# Mutating a minibinder against a bacterial DUF3850 protein

The target was a bacterial DUF3850 domain-containing protein, possibly represented by a single domain. Its binding site consisted mainly of strands and loops, with a hydrophobic patch bordered by polar groups.

Target sequence: MHHKLKILPCYFKAVVAGDKRFEIRNNTDRGFQKGDTIAFEEIEKGLTRDTLTGNAVHAKITCVIDYNQFSNQVVFGFEVIEEFSNE

The starting minibinder, 69 residues long: SRKLDAFLAKAANPAFQRSVPPELRPAMDALARAAEEWRDNGLDEDEFFGADYAVVARNGQLVVEPHDQ

A model of the two together, with the target as the first chain:
């Protein structure tokens, strides 16, 4: 399955640099599973809405743990497969 | 904080520790540190377990941060 996740520029930069390889996400509706792909879409937050910057990085989920007995929160790891920018 | 205490007890349990995929162990350790800090500061446990967090390396250590910051 393919997921689109919005992230702030500082986290986008960290993913590209290899400093961010994990996420903690609510999994109620998403169904994050090993082998799924993610497009991390860089956004800038505004007062009324977020604006896409045009940069994205694609990743593949390598591992997921469902540890949380109180909610549908999961921890997953990922590896970058492709960086993409809108030129 | 009943949910945070239960999670921290689970995180310290050897059987649970063995069940954590080795790849995810650094992230789970960072989450446990964040949970302990959240508990010690009296923060809302339902927010902790209901929100999304970034896990990012800062100064050679993994930290857990709210995504909207």
């Amino acid at each position: 399955m393919h997921h689109k996740l919005k992230i702030l520029p500082c986290y986008f930069k960290a993913v590209v640099a290899g400093d961010k390889r994990f996420e903690i996400r609510n999994n109620t509706d998403r169904g994050f599973q090993k082998g799924d792909t993610i497009a991390f879409e860089e956004i800038e937050k505004g007062l009324t809405r977020d604006t896409l910057t045009g940069n994205a990085v694609h990743a593949k989920i390598t591992c997921v743990i469902d540890y949380n007995q109180f909610s549908n929160q999961v921890v997953f790891g990922f590896e970058v497969i492709e960086e993409f920018s809108n030129e | 904080s009943r949910k945070l205490d239960a999670f921290l007890a689970k995180a310290a349990n050897p059987a649970f520790q063995r069940s954590v995929p080795p790849e995810l162990r650094p992230a789970m350790d960072a989450l446990a540190r964040a949970a302990e800090e959240w508990r010690d500061n009296g923060l809302d446990e339902d927010e902790f377990f209901g929100a999304d967090y970034a896990v990012v390396a800062r100064n050679g250590q993994l930290v857990v941060e709210p995504h909207d910051q």

Target F22, I24, I65 and Y67 offered nonpolar surface, while target R25 offered a positive charge. All structures and binding outcomes described here were computed rather than measured. Each step introduced two mutations into the best binder so far, called the incumbent.

## Step 1: F to Y at position 16, R to F at position 58

Binder F16 rested against target I65 and Y67, while binder R58 only grazed target Y11. The pair's predicted effect on binding was unfavorable, and the incumbent stayed.

The tyrosine kept only target I65, and the new phenylalanine found no lasting partner. A hydroxyl may have suited the hydrophobic patch poorly, though neither mutation was tested alone.

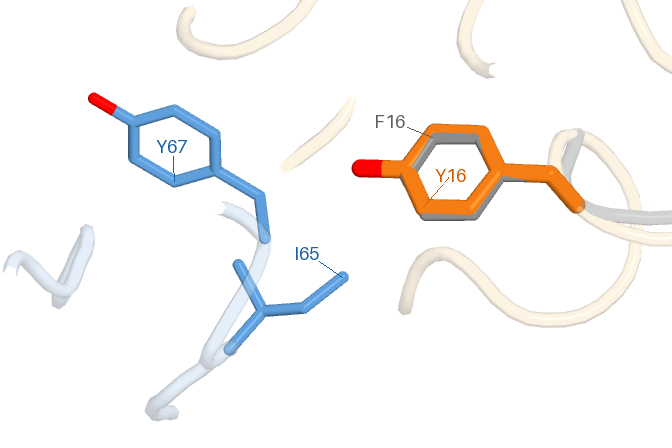
F to Y at position 16 beside target I65 and Y67, with the old side chain gray, the new one orange and target residues blue. Only one of the repeated predictions is pictured each time, with dashes for its possible hydrogen bonds; the text counts only contacts that most of the models share.

## Step 2: A to I at position 27, F to L at position 48

Binder A27 touched target F22, and the backbone of binder F48 hydrogen-bonded to target Q73. Bearing these mutations, the binder was predicted to bind far less strongly and was discarded.

No reliable binding pose emerged. Branched isoleucine may have crowded a space suited to alanine, or losing the phenyl ring may have unsettled the binder's fourth helix.

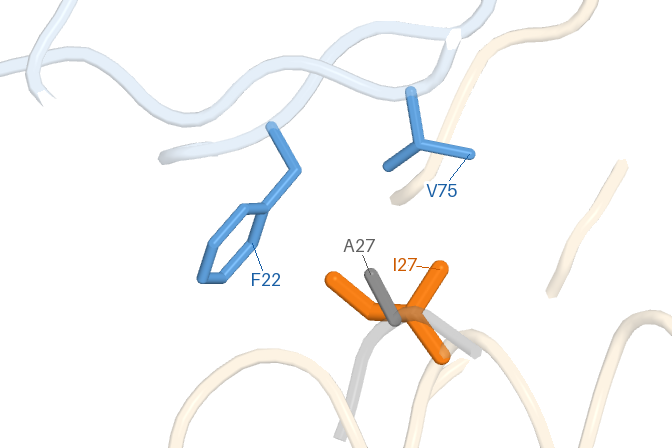
A to I at position 27, with target F22 and V75.

## Step 3: K to L at position 3, V to I at position 55

Binder K3 lay against target F70. Binder V55 contacted target F22 and I24 and made a backbone hydrogen bond to target K20. As a result of the mutations, predicted affinity decreased, and neither was kept.

Both replacements preserved their packing, but the bond to target K20 disappeared. Binder F49 gained a backbone bond to target Q73 yet left target F70, and binder V64 left target I24. These scattered losses may explain the decline.

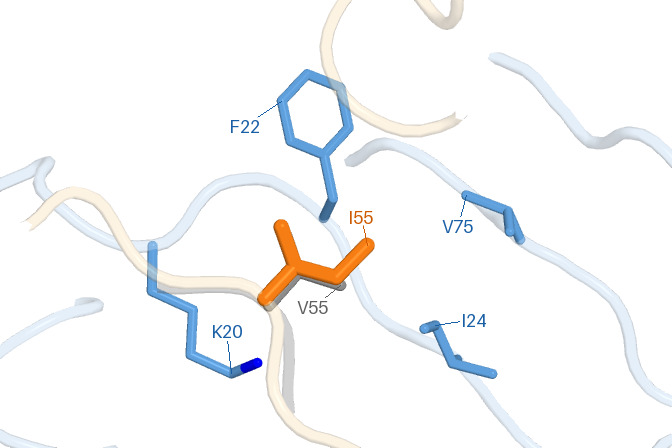
V to I at position 55, with target K20, F22, I24 and V75.

## Step 4: V to I at position 55, H to N at position 67

Binder V55 sat against target F22 and I24, and binder H67 hydrogen-bonded to target E23 and R25. The mutations left an about equally good binder in the prediction, so the incumbent remained.

This time isoleucine retained the backbone bond to target K20, while asparagine contacted target Y11 in place of histidine's partners. Isoleucine thus seemed tolerable, casting suspicion on the leucine in step 3, although the present mutations could have offset each other.

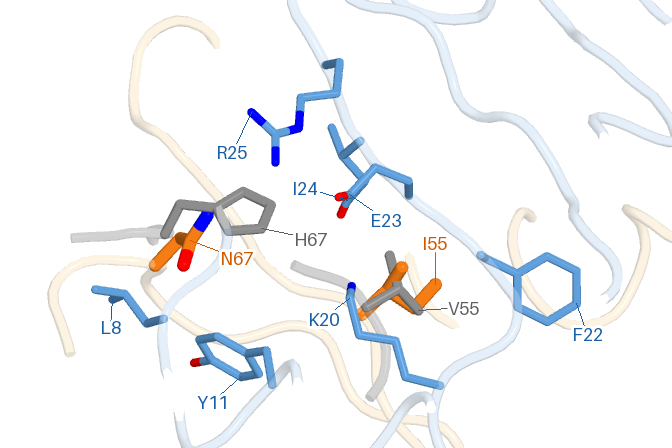
V to I at position 55 and H to N at position 67, with target Y11, K20, F22, E23, I24 and R25.

## Step 5: F to Y at position 7, D to T at position 52

Binder F7 leaned on target Y67. Binder D52 formed a salt bridge with target R25 and a hydrogen bond to the backbone of target N26. Introducing the pair brought a steep decline in predicted binding, and it was rejected.

Tyrosine still met target Y67, but threonine merely brushed target I24 and R25, and neighboring binder Y53 lost its backbone bond to target I24. An uncharged side chain cannot form a salt bridge, making threonine the likelier cause.

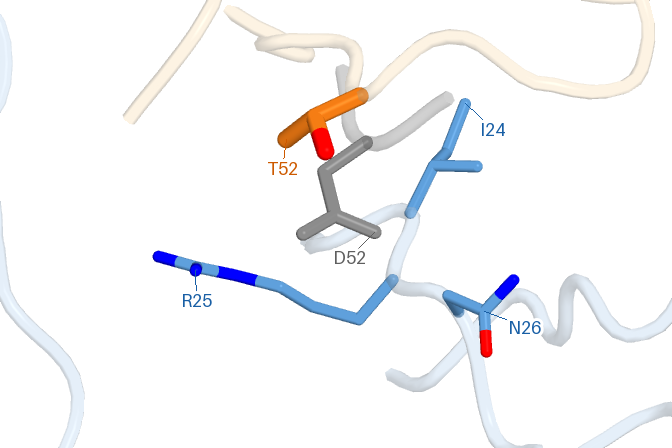
D to T at position 52, with target I24, R25 and N26.

## Step 6: A to E at position 6, E to H at position 65

Binder A6 touched target F70, and binder E65 hydrogen-bonded to target Y11. The variant's predicted affinity trailed that of the incumbent, which stayed.

Glutamate still reached target F70, but histidine lost the hydrogen bond, and binder A57 parted from target D19. Either the lost bonds or a negative charge beside an aromatic ring could have been costly.

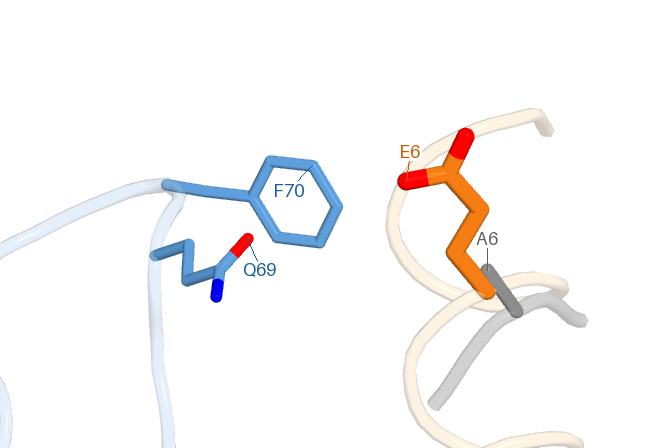
A to E at position 6, with target Q69 and F70.

## Step 7: F to I at position 49, Y to A at position 53

Binder F49 lay against target N68 and F70, while binder Y53 held target I24 through packing and a hydrogen bond between backbones. The computed verdict on binding was strongly unfavorable, and both mutations were dropped.

The binder could not be placed with confidence. Removing two aromatic rings probably stripped away too much packing, within the binder or against the target.

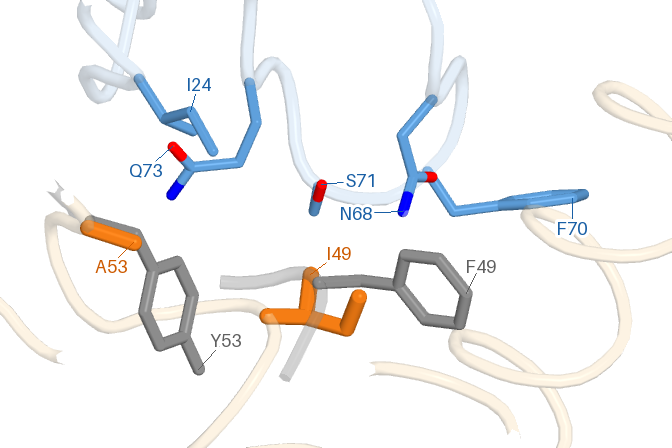
F to I at position 49 and Y to A at position 53, with target I24, N68, F70, S71 and Q73.

## Step 8: A to I at position 6, Y to F at position 53

Binder A6 offered a methyl group to target F70, and binder Y53 sat against target I24. With these mutations, the binder was predicted to bind more strongly and became the incumbent.

Both positions kept their partners, the backbone bond to target I24 survived, and binder H67 gained contact with target Y11. Isoleucine plausibly covered more of target F70, while phenylalanine may have avoided the cost of burying a hydroxyl. Their contributions could not be separated.

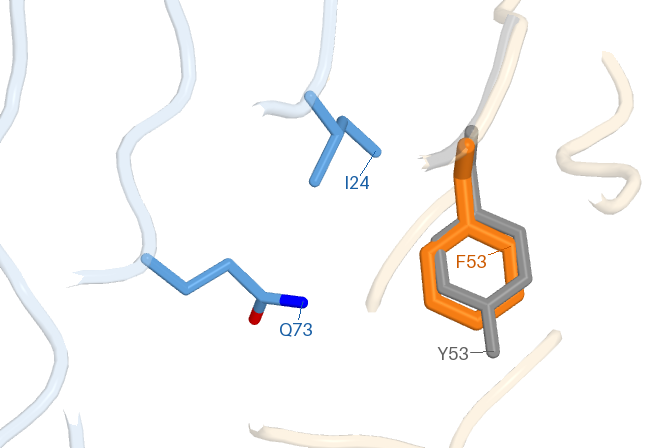
Y to F at position 53, with target I24 and Q73.

## Step 9: F to N at position 7, A to P at position 27

Binder F7 and A27, both in helices, touched target Y67 and F22 respectively. Modelled affinity fell sharply as a result of the pair, which was discarded.

Asparagine added a hydrogen bond to target N68, and proline also reached target V75. However, binder E23 lost its bond to target T62, and binder L24 left target F76. Proline lacks the amide hydrogen needed within a helix and may have distorted this one; losing the aromatic ring could also have mattered.

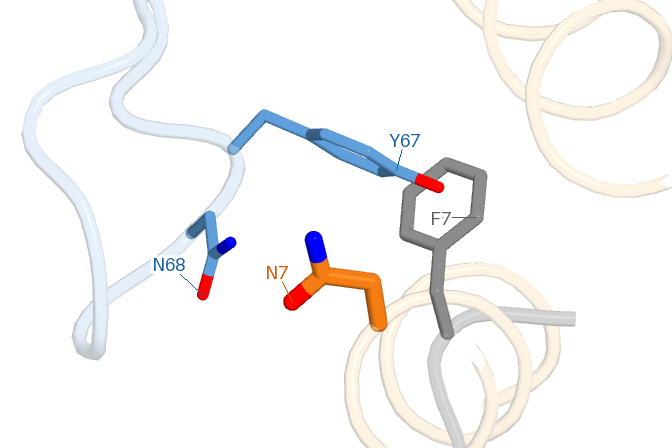
F to N at position 7, with target Y67 and N68.

## Step 10: E to D at position 23, D to E at position 52

Binder E23 hydrogen-bonded to target T62, and binder D52 engaged target R25 and N26. The exchange left a weaker predicted binder and was not retained.

All those interactions vanished. The shorter aspartate only skimmed target F22 and C63, and the longer glutamate scarcely reached target Q73. Since charge was conserved, side-chain length apparently mattered for placing these acidic groups.

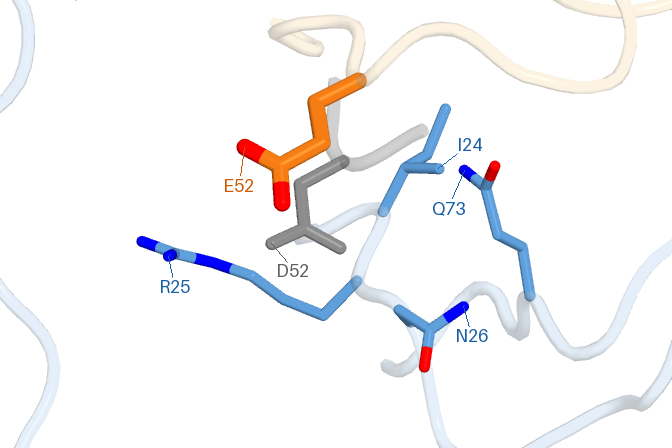
D to E at position 52, with target I24, R25, N26 and Q73.

## Step 11: L to M at position 31, G to I at position 50

Binder L31 contacted target I24 and Y67, while binder G50 grazed target N26 and Q73. Introducing the mutations improved predicted binding, and both were carried into a new incumbent.

Methionine kept leucine's partners, isoleucine made only glancing contacts, and binder H67 shifted its packing from target Y11 to target E23. These contacts did not clearly explain the gain. Flexible methionine may have fitted better, or replacing glycine may have steadied the fourth helix.

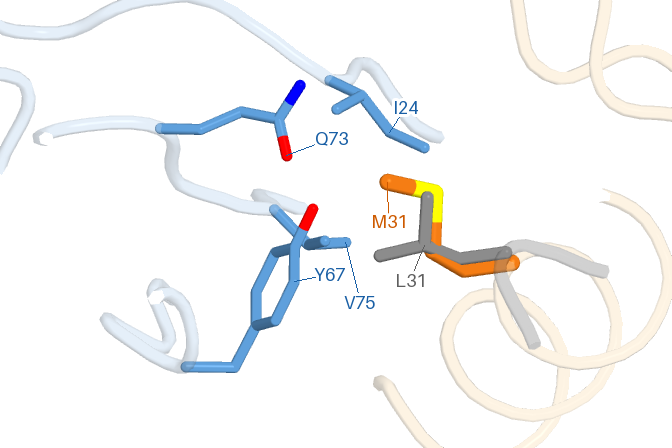
L to M at position 31, with target I24, Y67, Q73 and V75.

## Step 12: K to R at position 10, L to F at position 24

Binder K10 hydrogen-bonded to the backbone of target Y67, and binder L24 nestled among target F22, C63, V64, I65 and F76. The variant's expected affinity fell far short of the incumbent's, so it was set aside.

Arginine kept the bond. Phenylalanine traded target V64 for V75 and G77, while nearby binder V20, P21 and E23 each lost an interaction. The larger ring probably pushed this segment away from the target.

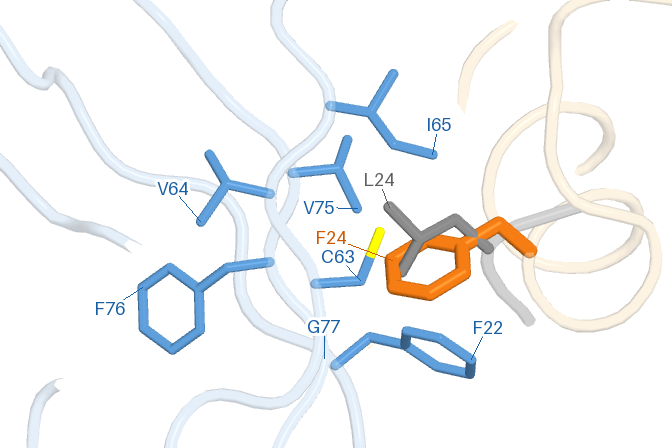
L to F at position 24, with target F22, C63, V64, I65, V75, F76 and G77.

## Step 13: A to L at position 54, V to L at position 55

In the binder's first strand, A54 touched target Y11, and V55 met target K20, F22 and I24. The predicted effect on binding was highly unfavorable, and the incumbent stood.

No dependable pose was found. Adjacent leucines may have overcrowded the interface, and leucine favors strands less than valine or isoleucine does.

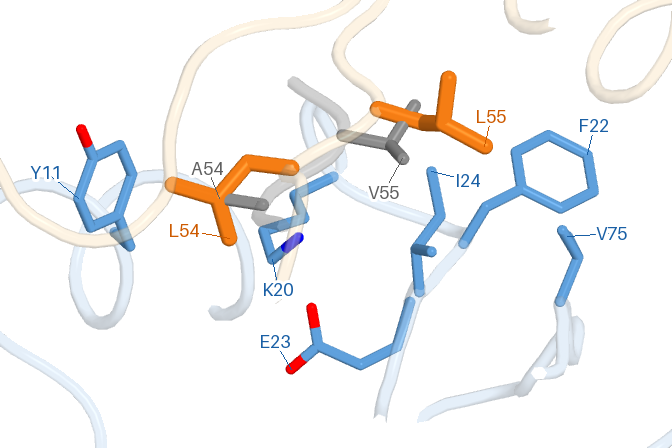
A to L at position 54 and V to L at position 55, with target Y11, K20, F22 and I24.

## Step 14: K to A at position 10, I to K at position 50

Binder K10 bonded to the backbone of target Y67, whereas binder I50 lightly touched target N26, S71 and Q73. Carrying both mutations, the binder was expected to bind much less strongly and was rejected.

Alanine made no steady target contact, and the new lysine remained peripheral. The missing hydrogen bond was a plausible cause, though isoleucine might also have supported the binder's fold.

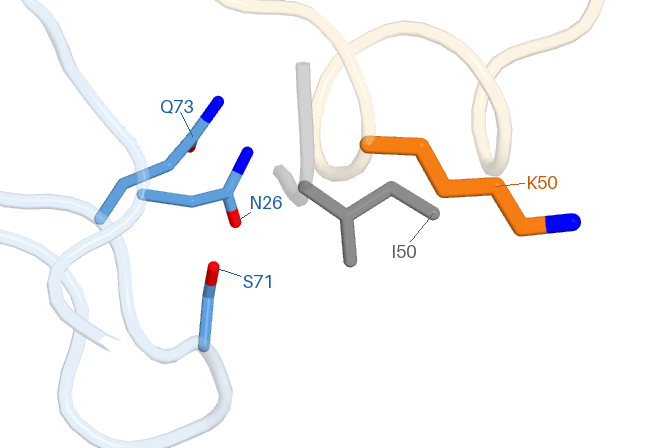
I to K at position 50, with target N26, S71 and Q73.

## Step 15: K to P at position 3, F to W at position 7

Binder K3 and F7 rested on target F70 and Y67 respectively. Following the mutations, computed affinity decreased greatly, and neither was kept.

Both replacements retained their partners, so the contacts offered no explanation. Proline may have disturbed the first helix, or tryptophan may have been too bulky.

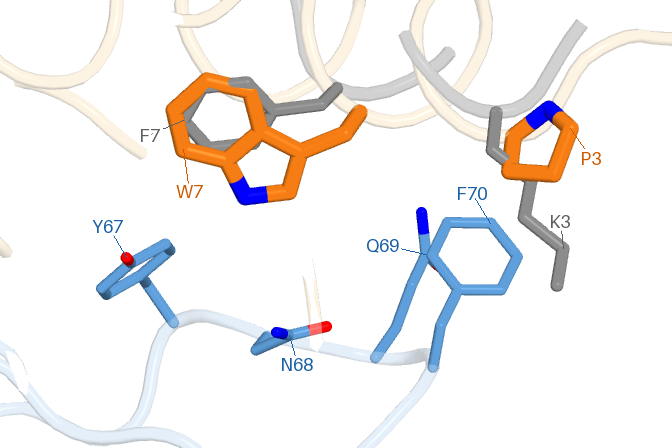
K to P at position 3 and F to W at position 7, with target Y67, N68, Q69 and F70.

## Step 16: M to I at position 28, F to L at position 53

Binder M28 lay against target Y67 and V75, and binder F53 against target I24. The mutations left a far weaker binder in the prediction, and the incumbent remained.

These contacts persisted, as did the backbone bond to target I24, although binder H67 stopped packing against target E23. The large decline may instead have reflected shape: isoleucine branches close to the helix backbone, and leucine lacks a ring's flat face.

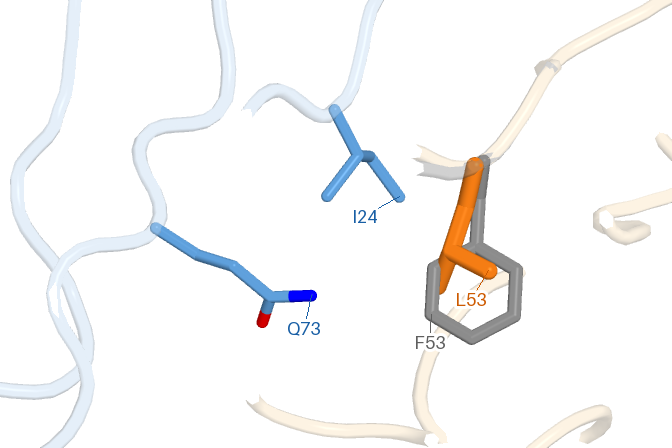
F to L at position 53, with target I24 and Q73.

## Step 17: K to R at position 10, F to I at position 53

Binder K10 and F53 hydrogen-bonded to the backbones of target Y67 and I24 respectively. The resulting predicted affinity lagged far behind the incumbent's, and the pair was dropped.

Arginine again kept its bond. Isoleucine touched target I24 without the backbone bond, and binder D52 lost its salt bridge to target R25. The ring may have helped position this stretch, although arginine, also present in step 12, could not be cleared.

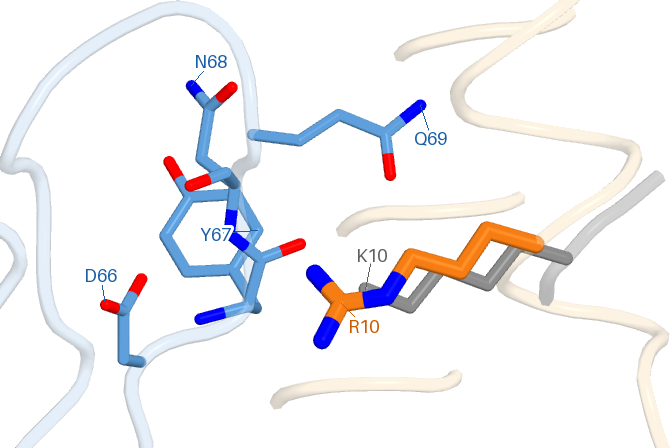
K to R at position 10, with target D66, Y67, N68 and Q69.

## Step 18: R to E at position 58, L to D at position 62

Binder R58 hardly reached target Y11, while binder L62 leaned on target F22. Introducing the two acids produced a decline in predicted binding, so the incumbent stayed.

Glutamate had no stable partner, and aspartate remained against target F22. Placing a charge on that hydrophobic ring may have outweighed new contacts from binder P26 to target F22 and binder V56 to target Y11.

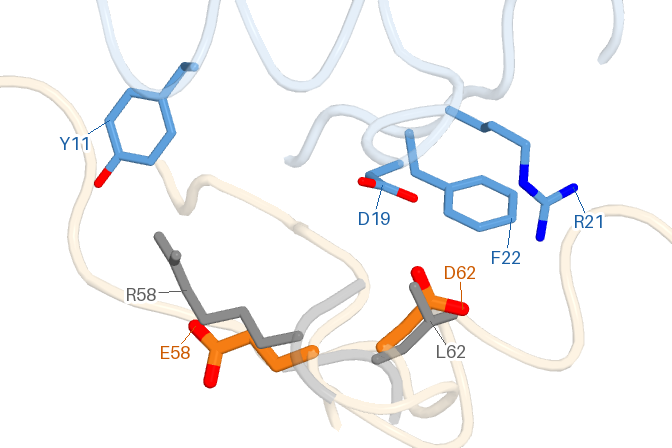
R to E at position 58 and L to D at position 62, with target Y11, D19, R21 and F22.

## The final design

The best design came from step 11. It carried A to I at position 6, L to M at position 31, G to I at position 50 and Y to F at position 53. It was predicted to bind far better than the starting design, with a confidently modelled interface.

Final sequence: SRKLDIFLAKAANPAFQRSVPPELRPAMDAMARAAEEWRDNGLDEDEFFIADFAVVARNGQLVVEPHDQ

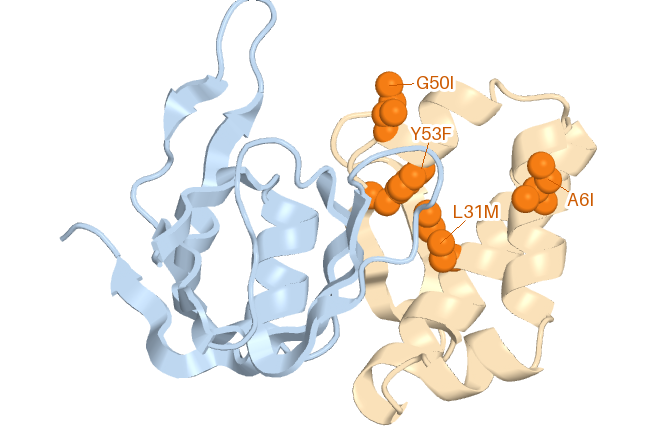
The final complex, with the target pale blue, the binder pale orange and side chains differing from the start as orange spheres.

## What this target wants from a binder

The predictions favored closely fitted hydrophobic side chains over target F22, I24, I65 and Y67. On the binder, these were phenylalanine at positions 7, 16 and 53, leucine at 24 and 62, alanine at 27, methionine at 28 and 31, and valine or possibly isoleucine at 55. Binder I6 and F49 covered target F70, with binder I50 at the interface's edge.

The favored polar anchors were binder D52 against target R25 and N26, binder K10 against the backbone of target Y67, binder E23 against target T62, and binder E65 against target Y11. Backbone bonds also tied the binder's first strand to target D19, K20 and I24.

The predictions disfavored binders with extra bulk at positions 24, 27 or 54, no ring at 53, proline at 3 or 27, acids against target F22 or F70, or altered reach in the polar anchors. Because mutations came in pairs, each single-position preference remained an inference.